Target, a carboxymuconolactone decarboxylase-like domain-containing protein from an unclassified Novosphingobium: MGEDALTDKWAKGVEVFDAVYGKGSAKMVASVPRSPYLTETVEHLFGDIWATSALSIRDKRLMVIGATTMLGRADLLEIQIAGAILNGEITDEQFEEMKLLMLFYAGAGNTTALSQGIDMARKRAATLREED

Starting design, a 70-residue minibinder: SERRRALEQIAEDALEEVAEEKGKGPDHPRYASWRSKLSFGLAFLSPDDFPDEEAAEETIREALEDIIRR

The two are predicted to dock like this:
């Protein structure tokens, strides 16, 4: 077994990345030069933090979706929600409840971005599942 | 941003070129799927992750060879 600590940490991070966003999602990330920022993202954010188990991937994702909703960025929300759909984490009824909750905690503008992100992610997930 | 738009244009041009090299045009039934897979992978990266536009094009074309070749 490869016991090179650097190689093992990167490979673990790639594996967790795929678990969060769908199989194969890390492919392009893993092919670019490894900046210090990207190394911390893959090895630490994914390999260490997302890899913890007291909160499931789903529970962590809900926290990230809540935080991202406050940014009002439908494009970032699409990425998280596509992962949720591919992993079967959140039902349609749950998406509706999320929008209702965030309306009061993040406001209508930011929740519009959440609604747009959900719509975009449904389309994305459908195309990602198609023919592979 | 202007750099992000340039990156997206590189990706769109590369998709068209690689698909054409393989005899597959925009009417191909899986073209939208290939575009989706490319843009999804690219969404995790910033223009700063590439040393220059040539490196970005190289990475994108390599990914497309895998996406379309399957």
């Amino acid at each position: 077994m490869g016991e090179d600590a650097l190689t093992d940490k990167w490979a673990k991070g790639v594996e967790v990345f795929d678990a969060v966003y769908g199989k194969g999602s890390a492919k392009m990330v893993a092919s670019v030069p490894r900046s210090p920022y990207l190394t911390e993202t893959v090895e630490h954010l994914f390999g260490d933090i997302w890899a913890t188990s007291a909160l499931s991937i789903r529970d962590k994702r809900l926290m990230v979706i809540g935080a991202t909703t406050m940014l009002g960025r439908a494009d970032l929300l699409e990425i998280q929600i596509a992962g949720a759909i591919l992993n079967g984490e959140i039902t349609d009824e749950q998406f509706e409840e999320m929008k209702l909750l965030m309306l009061f905690y993040a406001g209508a503008g930011n929740t519009t971005a959440l609604s747009q992100g959900i719509d975009m992610a449904r389309k994305r997930a459908a195309t990602l599942r198609e023919e592979d | 941003s202007e750099r992000r738009r340039a990156l997206e244009q590189i990706a769109e041009d590369a998709l068209e070129e690689v698909a054409e090299e393989k005899g597959k045009g925009p009417d191909h039934p899986r073209y939208a799927s290939w575009r989706s897979k490319l843009s999804f992978g690219l969404a995790f990266l910033s223009p700063d992750d590439f040393p220059d536009e040539e490196a970005a094009e190289e990475t994108i074309r390599e990914a497309l060879e895998d996406i379309i070749r399957r």

The site combined a largely hydrophobic patch on the target (F17, Y21, M28, V29, V32, I79 and A82) with its C-terminal stretch, from R124 onward. The binder's second helix laid F40, L42, A43 and F44 on the patch, while its S33, S36 and S39 hydrogen-bonded to the C-terminal stretch. The following loop reached target residues M28 to P33, and D66 on the third helix paired with target K27.

All structures and effects here came from a prediction model, and real binding may differ. Each mutant of the binder was built on, and compared with, the best design so far, called the baseline.

The first mutant was F40E/L45K. F40, on the second helix, had packed against target I79, A82, R124 and L128, and loop residue L45 against target M28, V29 and V32. With both mutations in place, the target was predicted to be engaged far worse than by the starting design. No reliable complex emerged. Burying a charge costs it its surrounding water, which probably made these greasy sites inhospitable, though the two mutations could not be judged separately.

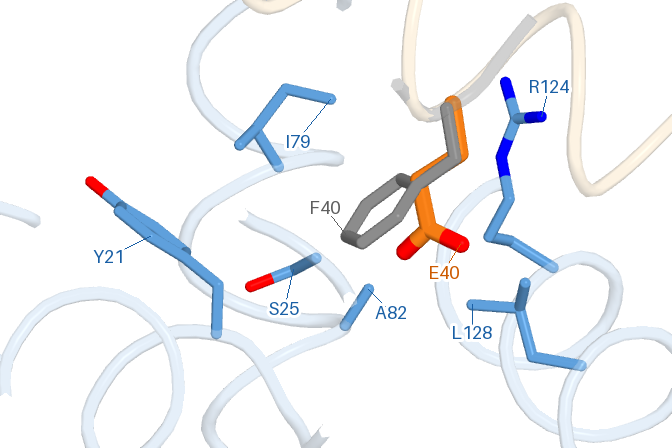
F40E overlaid on the earlier pose near target Y21, I79, A82, R124 and L128, with the old side chain gray, the new one orange and target residues blue. The close-ups each come from a single predicted structure, whose polar contacts are dashed; the text counts only contacts that most of the models share.

F50V shortened a loop residue that had rested on target V32. Introducing it sharply decreased the predicted affinity. The model could no longer place the binder with confidence. Valine is also hydrophobic, so the ring's reach, or its support of the loop, was probably what mattered.

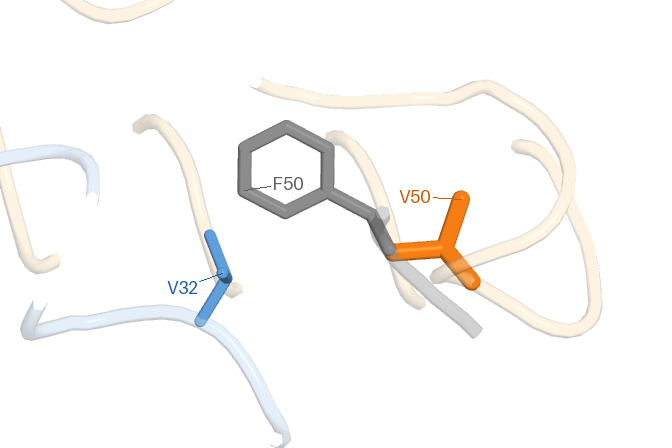
F50V beside target V32.

G41M/D49W enlarged two residues at the fringe of the interface. G41, on the second helix, had grazed target M28, and D49, in the loop, had brushed target V32, P33 and S35. The binder's modelled hold became much weaker. With no dependable pose to inspect, crowding by either large side chain remained only a guess.

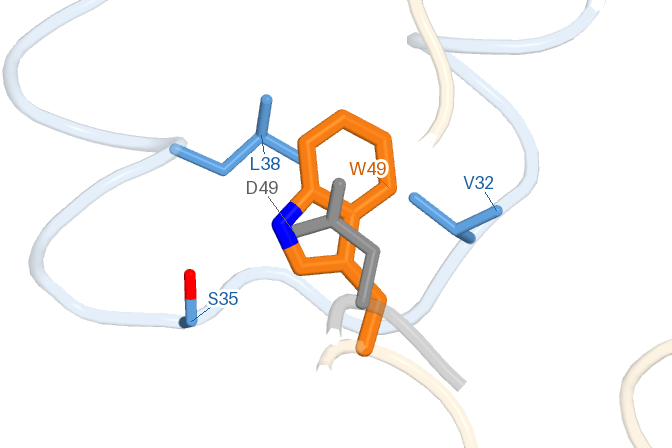
D49W superimposed on the earlier pose, with target V32, S35 and L38.

A63F changed a third-helix alanine that had made only glancing contact with target M28. By prediction, the mutant's affinity rose above the baseline's. The new ring packed on target K27 and M28, while binder F40 gained contact with target Y21 and binder T59 with target S31. Lysine and methionine both offer long nonpolar stretches, and phenylalanine apparently covered surface that alanine could not reach. This mutant became the baseline.

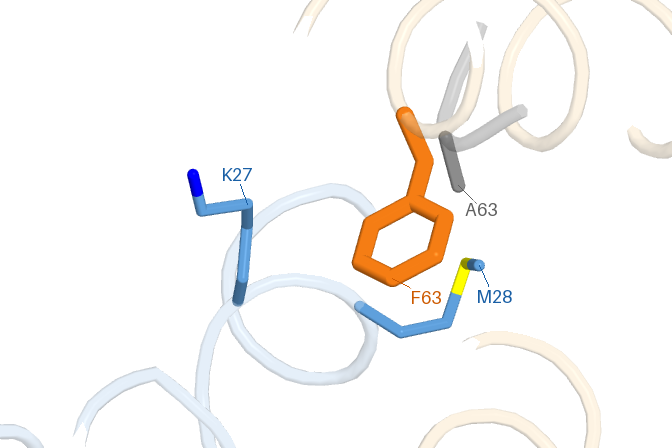
A63F with target K27 and M28.

Next came A32R/F63M. A32, on the second helix, had lain just within reach of target T127, and F63 had covered target K27 and M28. Predicted binding was greatly diminished. The model found no convincing arrangement of the two chains. Flexible methionine may have been a poor substitute for a flat ring, but this pair alone could not assign the blame.

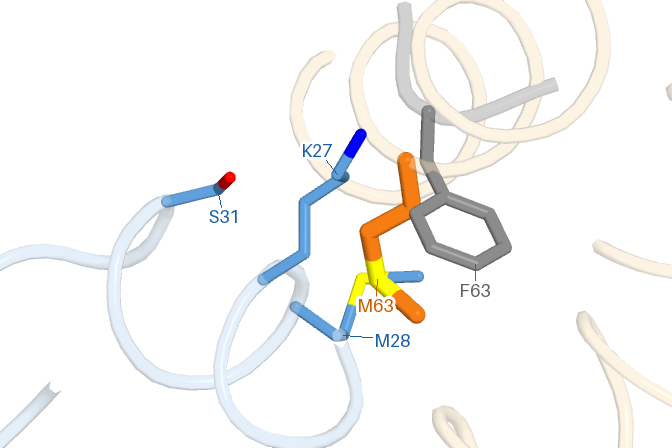
F63M set onto the earlier pose, near target K27, M28 and S31.

R30E/F40L altered two second-helix residues. R30 had lain against target E131, and F40 now touched target Y21, S25, I79, A82, R124 and L128. The modelled complex was engaged far less well than the baseline. E30 put a negative charge near target E131, and L40 kept target Y21, S25 and I79 but lost the rest. Binder F44 also traded target I79 for target F46. Charge repulsion and an underfilled pocket were both plausible causes.

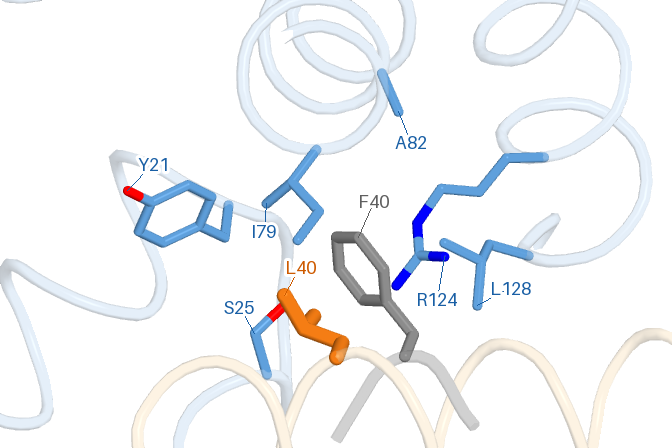
F40L among target Y21, S25, I79, A82, R124 and L128.

L45F/D49S lay wholly in the loop, where L45 had packed on target M28, V29 and V32, and D49 had skimmed target V32, P33 and S35. Introducing the pair lowered the computed affinity steeply. No trustworthy pose remained. The ring may have fitted badly, or the loop may have needed its aspartate to keep its shape.

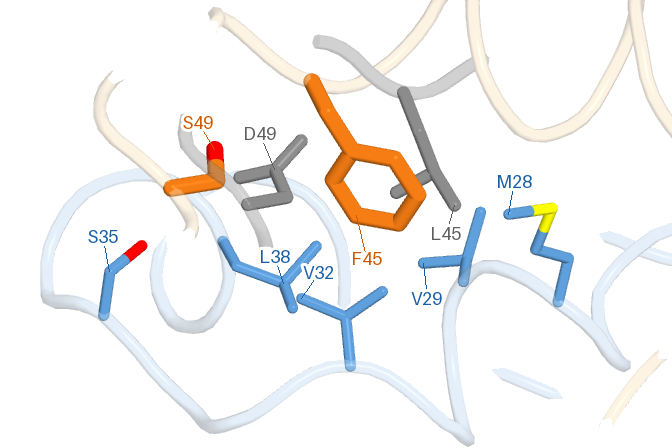
L45F/D49S with target M28, V29, V32, S35 and L38.

A43M/F44L shifted bulk between neighbors on the second helix. A43 had touched target I79 only lightly, whereas F44 had nestled among target F17, Y21, V29 and I79. This mutant's predicted hold was weaker. M43 packed on target E78 and I79, but L44, while keeping target F17 and Y21 and adding S25, lost V29 and I79. Binder F40 also lost target Y21. The added contact next door seemingly could not make up for the missing ring.

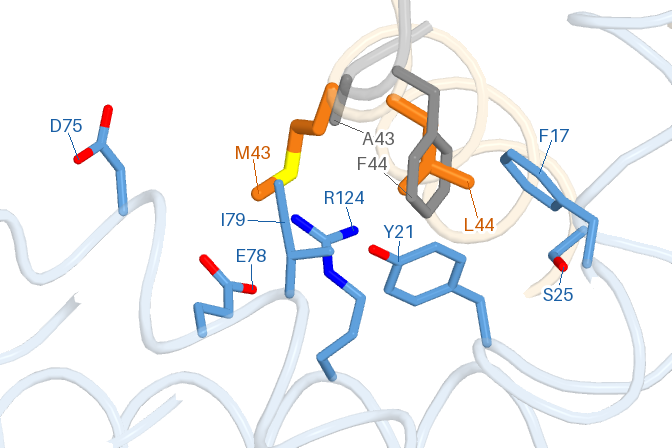
A43M/F44L with target F17, Y21, S25, E78 and I79.

G41N gave a polar side chain to the helical glycine that had grazed target M28. The expected affinity sank below the baseline's. N41 packed on target M28 and hydrogen-bonded to its backbone, but binder S33 lost its contacts with target T127 and E130, and binder F44 lost target V29. In this background, making room for asparagine may have nudged the helix away from other partners.

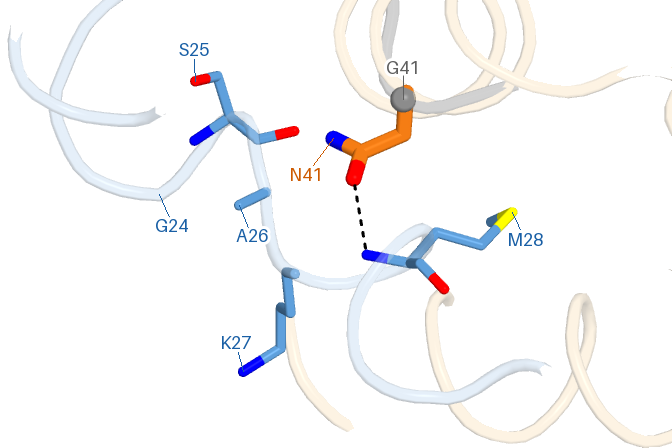
G41N alongside target G24 through M28.

L42P replaced a second-helix leucine that had leaned on target M28. Binding, as modelled, was severely diminished. The binder no longer docked in any assured way. Proline lacks the backbone hydrogen that a helix needs, so it probably distorted the main binding helix as well as removing leucine's packing.

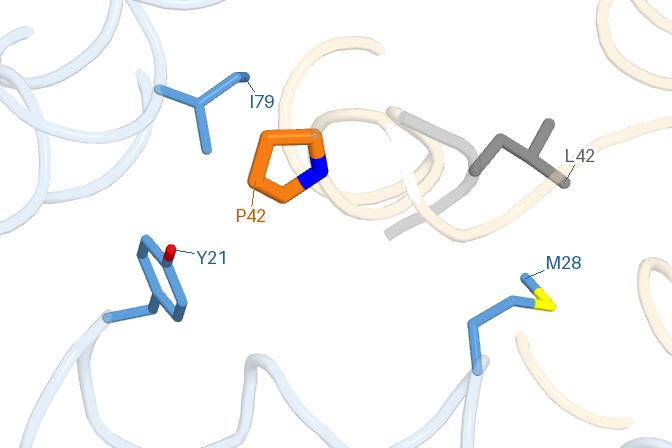
L42P mapped onto the earlier pose, with target Y21, M28 and I79.

F40Y/R70T added a hydroxyl to the ring lying between target Y21, I79 and L128, and replaced the binder's last residue, which by then had no lasting target contact. With these in place, the target was predicted to be engaged better than by the baseline. Y40 kept all of phenylalanine's packing and hydrogen-bonded to the backbone of target Y21. T70 bonded to target D132, and binder R30 to the backbone of target E130. Tyrosine plausibly helped by adding a polar anchor without giving up the ring, although neither mutation was tested alone. Both were carried into the new baseline.

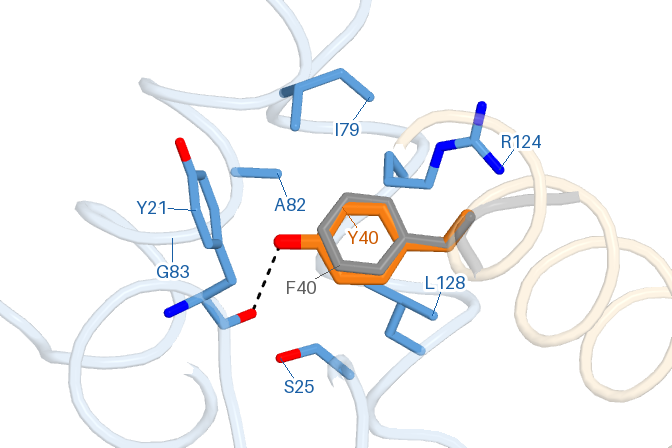
F40Y among target Y21, S25, I79, A82, R124 and L128.

S39E/F44N returned to the second helix, where S39 had hydrogen-bonded to target R124 and F44 had packed on target F17, Y21, V29 and I79. Introducing them cut the predicted affinity drastically. E39 formed a salt bridge with target R124, and binder Y40 gained backbone hydrogen bonds to target I79 and G83, but N44 kept only target F17 and Y21. The new polar contacts probably could not repay the loss of buried aromatic surface.

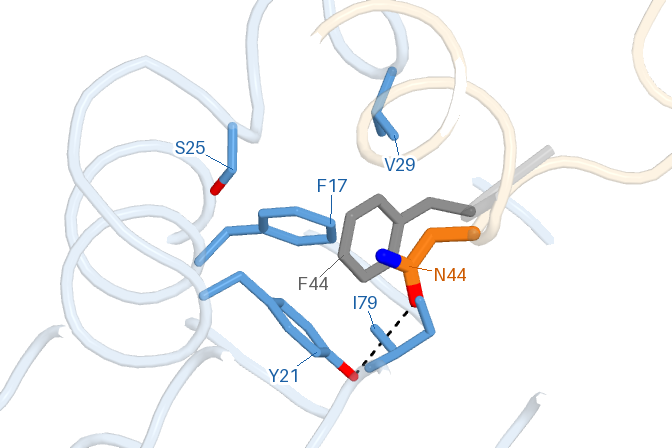
F44N with target F17, Y21, S25, V29 and I79.

Y40L/T59L replaced the tyrosine bonded to target Y21 and a third-helix threonine that had touched target S31. The computed hold on the target was far weaker. L59 packed on target V32 instead. L40 lacked the hydrogen bond and again missed target A82, R124 and L128, while binder S33 and S36 lost their bonds to target T127. Leucine at 40 had now shown the same gaps with different partner mutations, suggesting that it was too small to span the pocket.

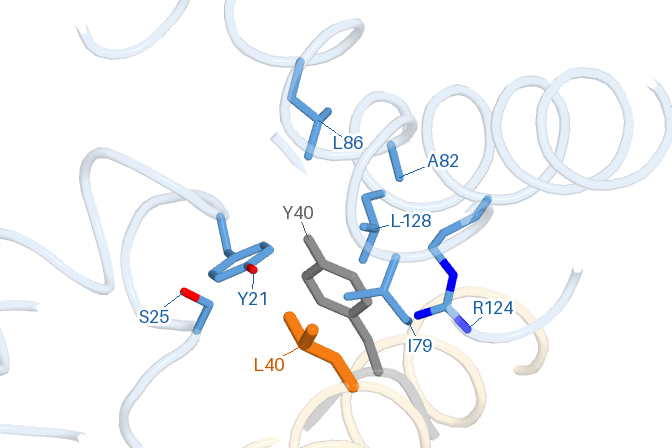
Y40L among target Y21, S25, I79, A82, R124 and L128.

L45F was then made alone, at the loop leucine that had covered target M28, V29 and V32. Its predicted affinity fell far below the baseline's. F45 touched the same residues, and binder P51 lost target P33. The contacts hardly explained so large a drop, though the stiffer, bulkier side chain may have displaced the loop.

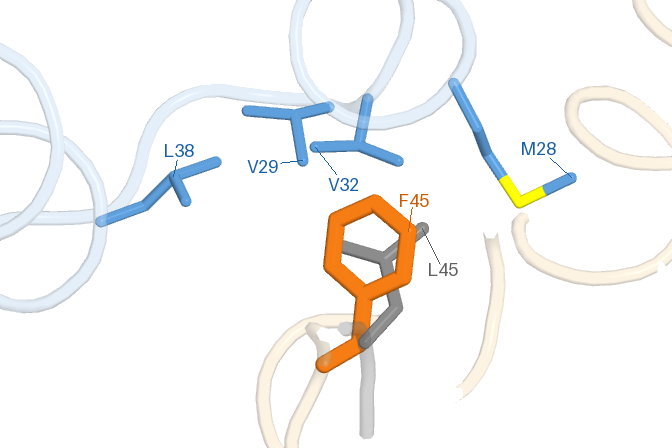
L45F with target M28, V29, V32 and L38.

F44E put an acid in place of the helical ring seated among target F17, Y21, V29 and I79. Modelled binding was heavily diminished. No credible pose was found, probably because this nonpolar hollow gave a carboxylate little to pair with. This single mutation supported the reading that the ring's loss had also hurt the L44 and N44 mutants.

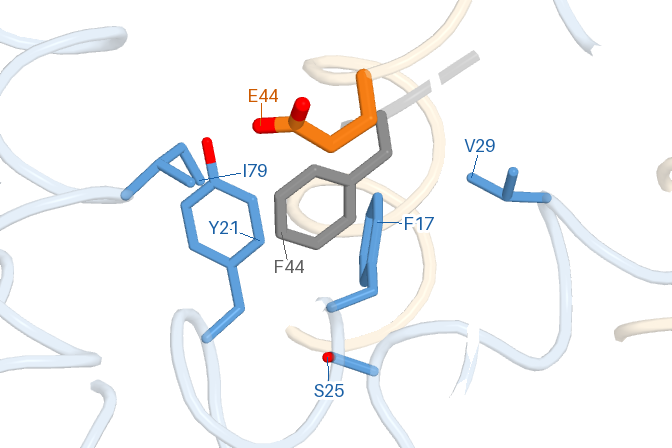
F44E placed on the earlier pose, among target F17, Y21, V29 and I79.

A32R was revisited alone, at the helical alanine on the edge of target T127. The target was predicted to be engaged about as well as by the baseline, which was kept. R32 made a salt bridge with target E130, while binder R30 lost its bond to that residue's backbone, perhaps an even trade. This pointed to F63M as the likelier problem in A32R/F63M, although the baseline had since changed.

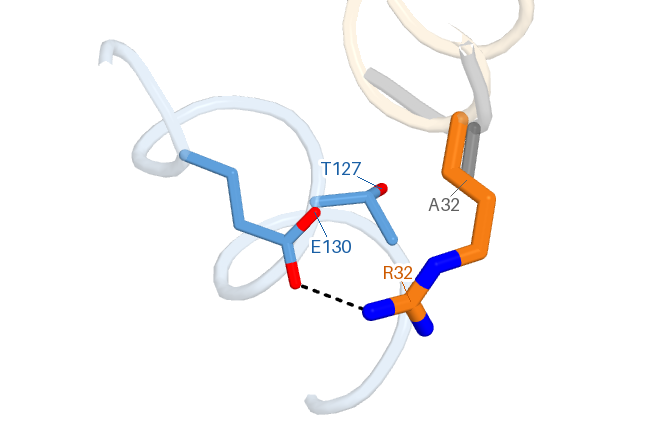
A32R with target T127 and E130.

P29K/G41N combined a loop mutation, where proline had only brushed target E130, with asparagine at the glycine that had skirted target S25 and M28. Introducing the pair increased the predicted affinity. K29 made no persistent target contact, but N41 packed on target M28 and hydrogen-bonded to the backbone of target G24, K27 and M28. Binder I60 also gained target M28, while binder R30 lost its bond to target E130. Since G41N alone had lowered predicted affinity earlier, its value seemed to depend on context: Y40 next door may have positioned it better, or P29K may have acted indirectly. Both mutations were kept.

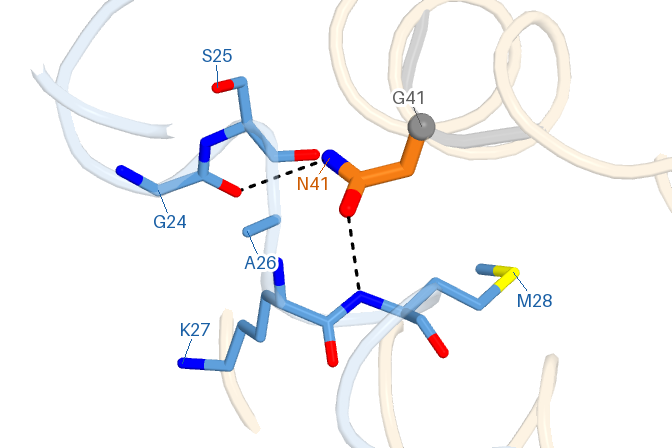
G41N beside target G24, S25, K27 and M28.

That mutant was the best overall, carrying P29K/F40Y/G41N/A63F/R70T, with a confidently modelled interface and predicted binding far better than at the start.

Final design: SERRRALEQIAEDALEEVAEEKGKGPDHKRYASWRSKLSYNLAFLSPDDFPDEEAAEETIREFLEDIIRT

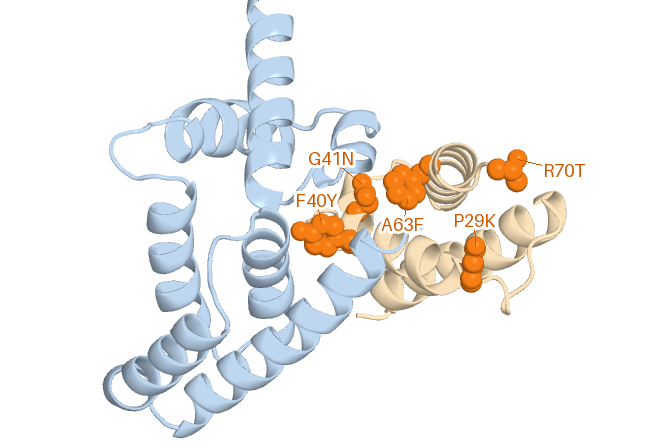
The final complex, with the target pale blue, the binder pale orange and side chains that differ from the start as orange spheres.

For this target, the predictions favored aromatic side chains at the heart of the interface. Binder position 40 suited a ring, with tyrosine in the best design, spanning target Y21, I79, A82, R124 and L128, and position 44 suited phenylalanine against target F17, Y21 and I79. Target M28 and V32 were best covered by binder L42, L45, F50 and F63. Asparagine at 41 could bond to the target backbone, but was favored only alongside the other final mutations. Around this core, binder S33, S36 and S39 bonded to target R124 and T127, and binder R30, K37 and D66 met opposite charges, though new salt bridges at 32 and 39 came with no net predicted gain.

The predictions argued against charged or smaller side chains at 40 and 44, losing the rings at 50 and probably 63, a ring at 45, and proline within the binding helix. They favored filling uncovered nonpolar surface, and adding hydrogen bonds where the existing packing was largely preserved.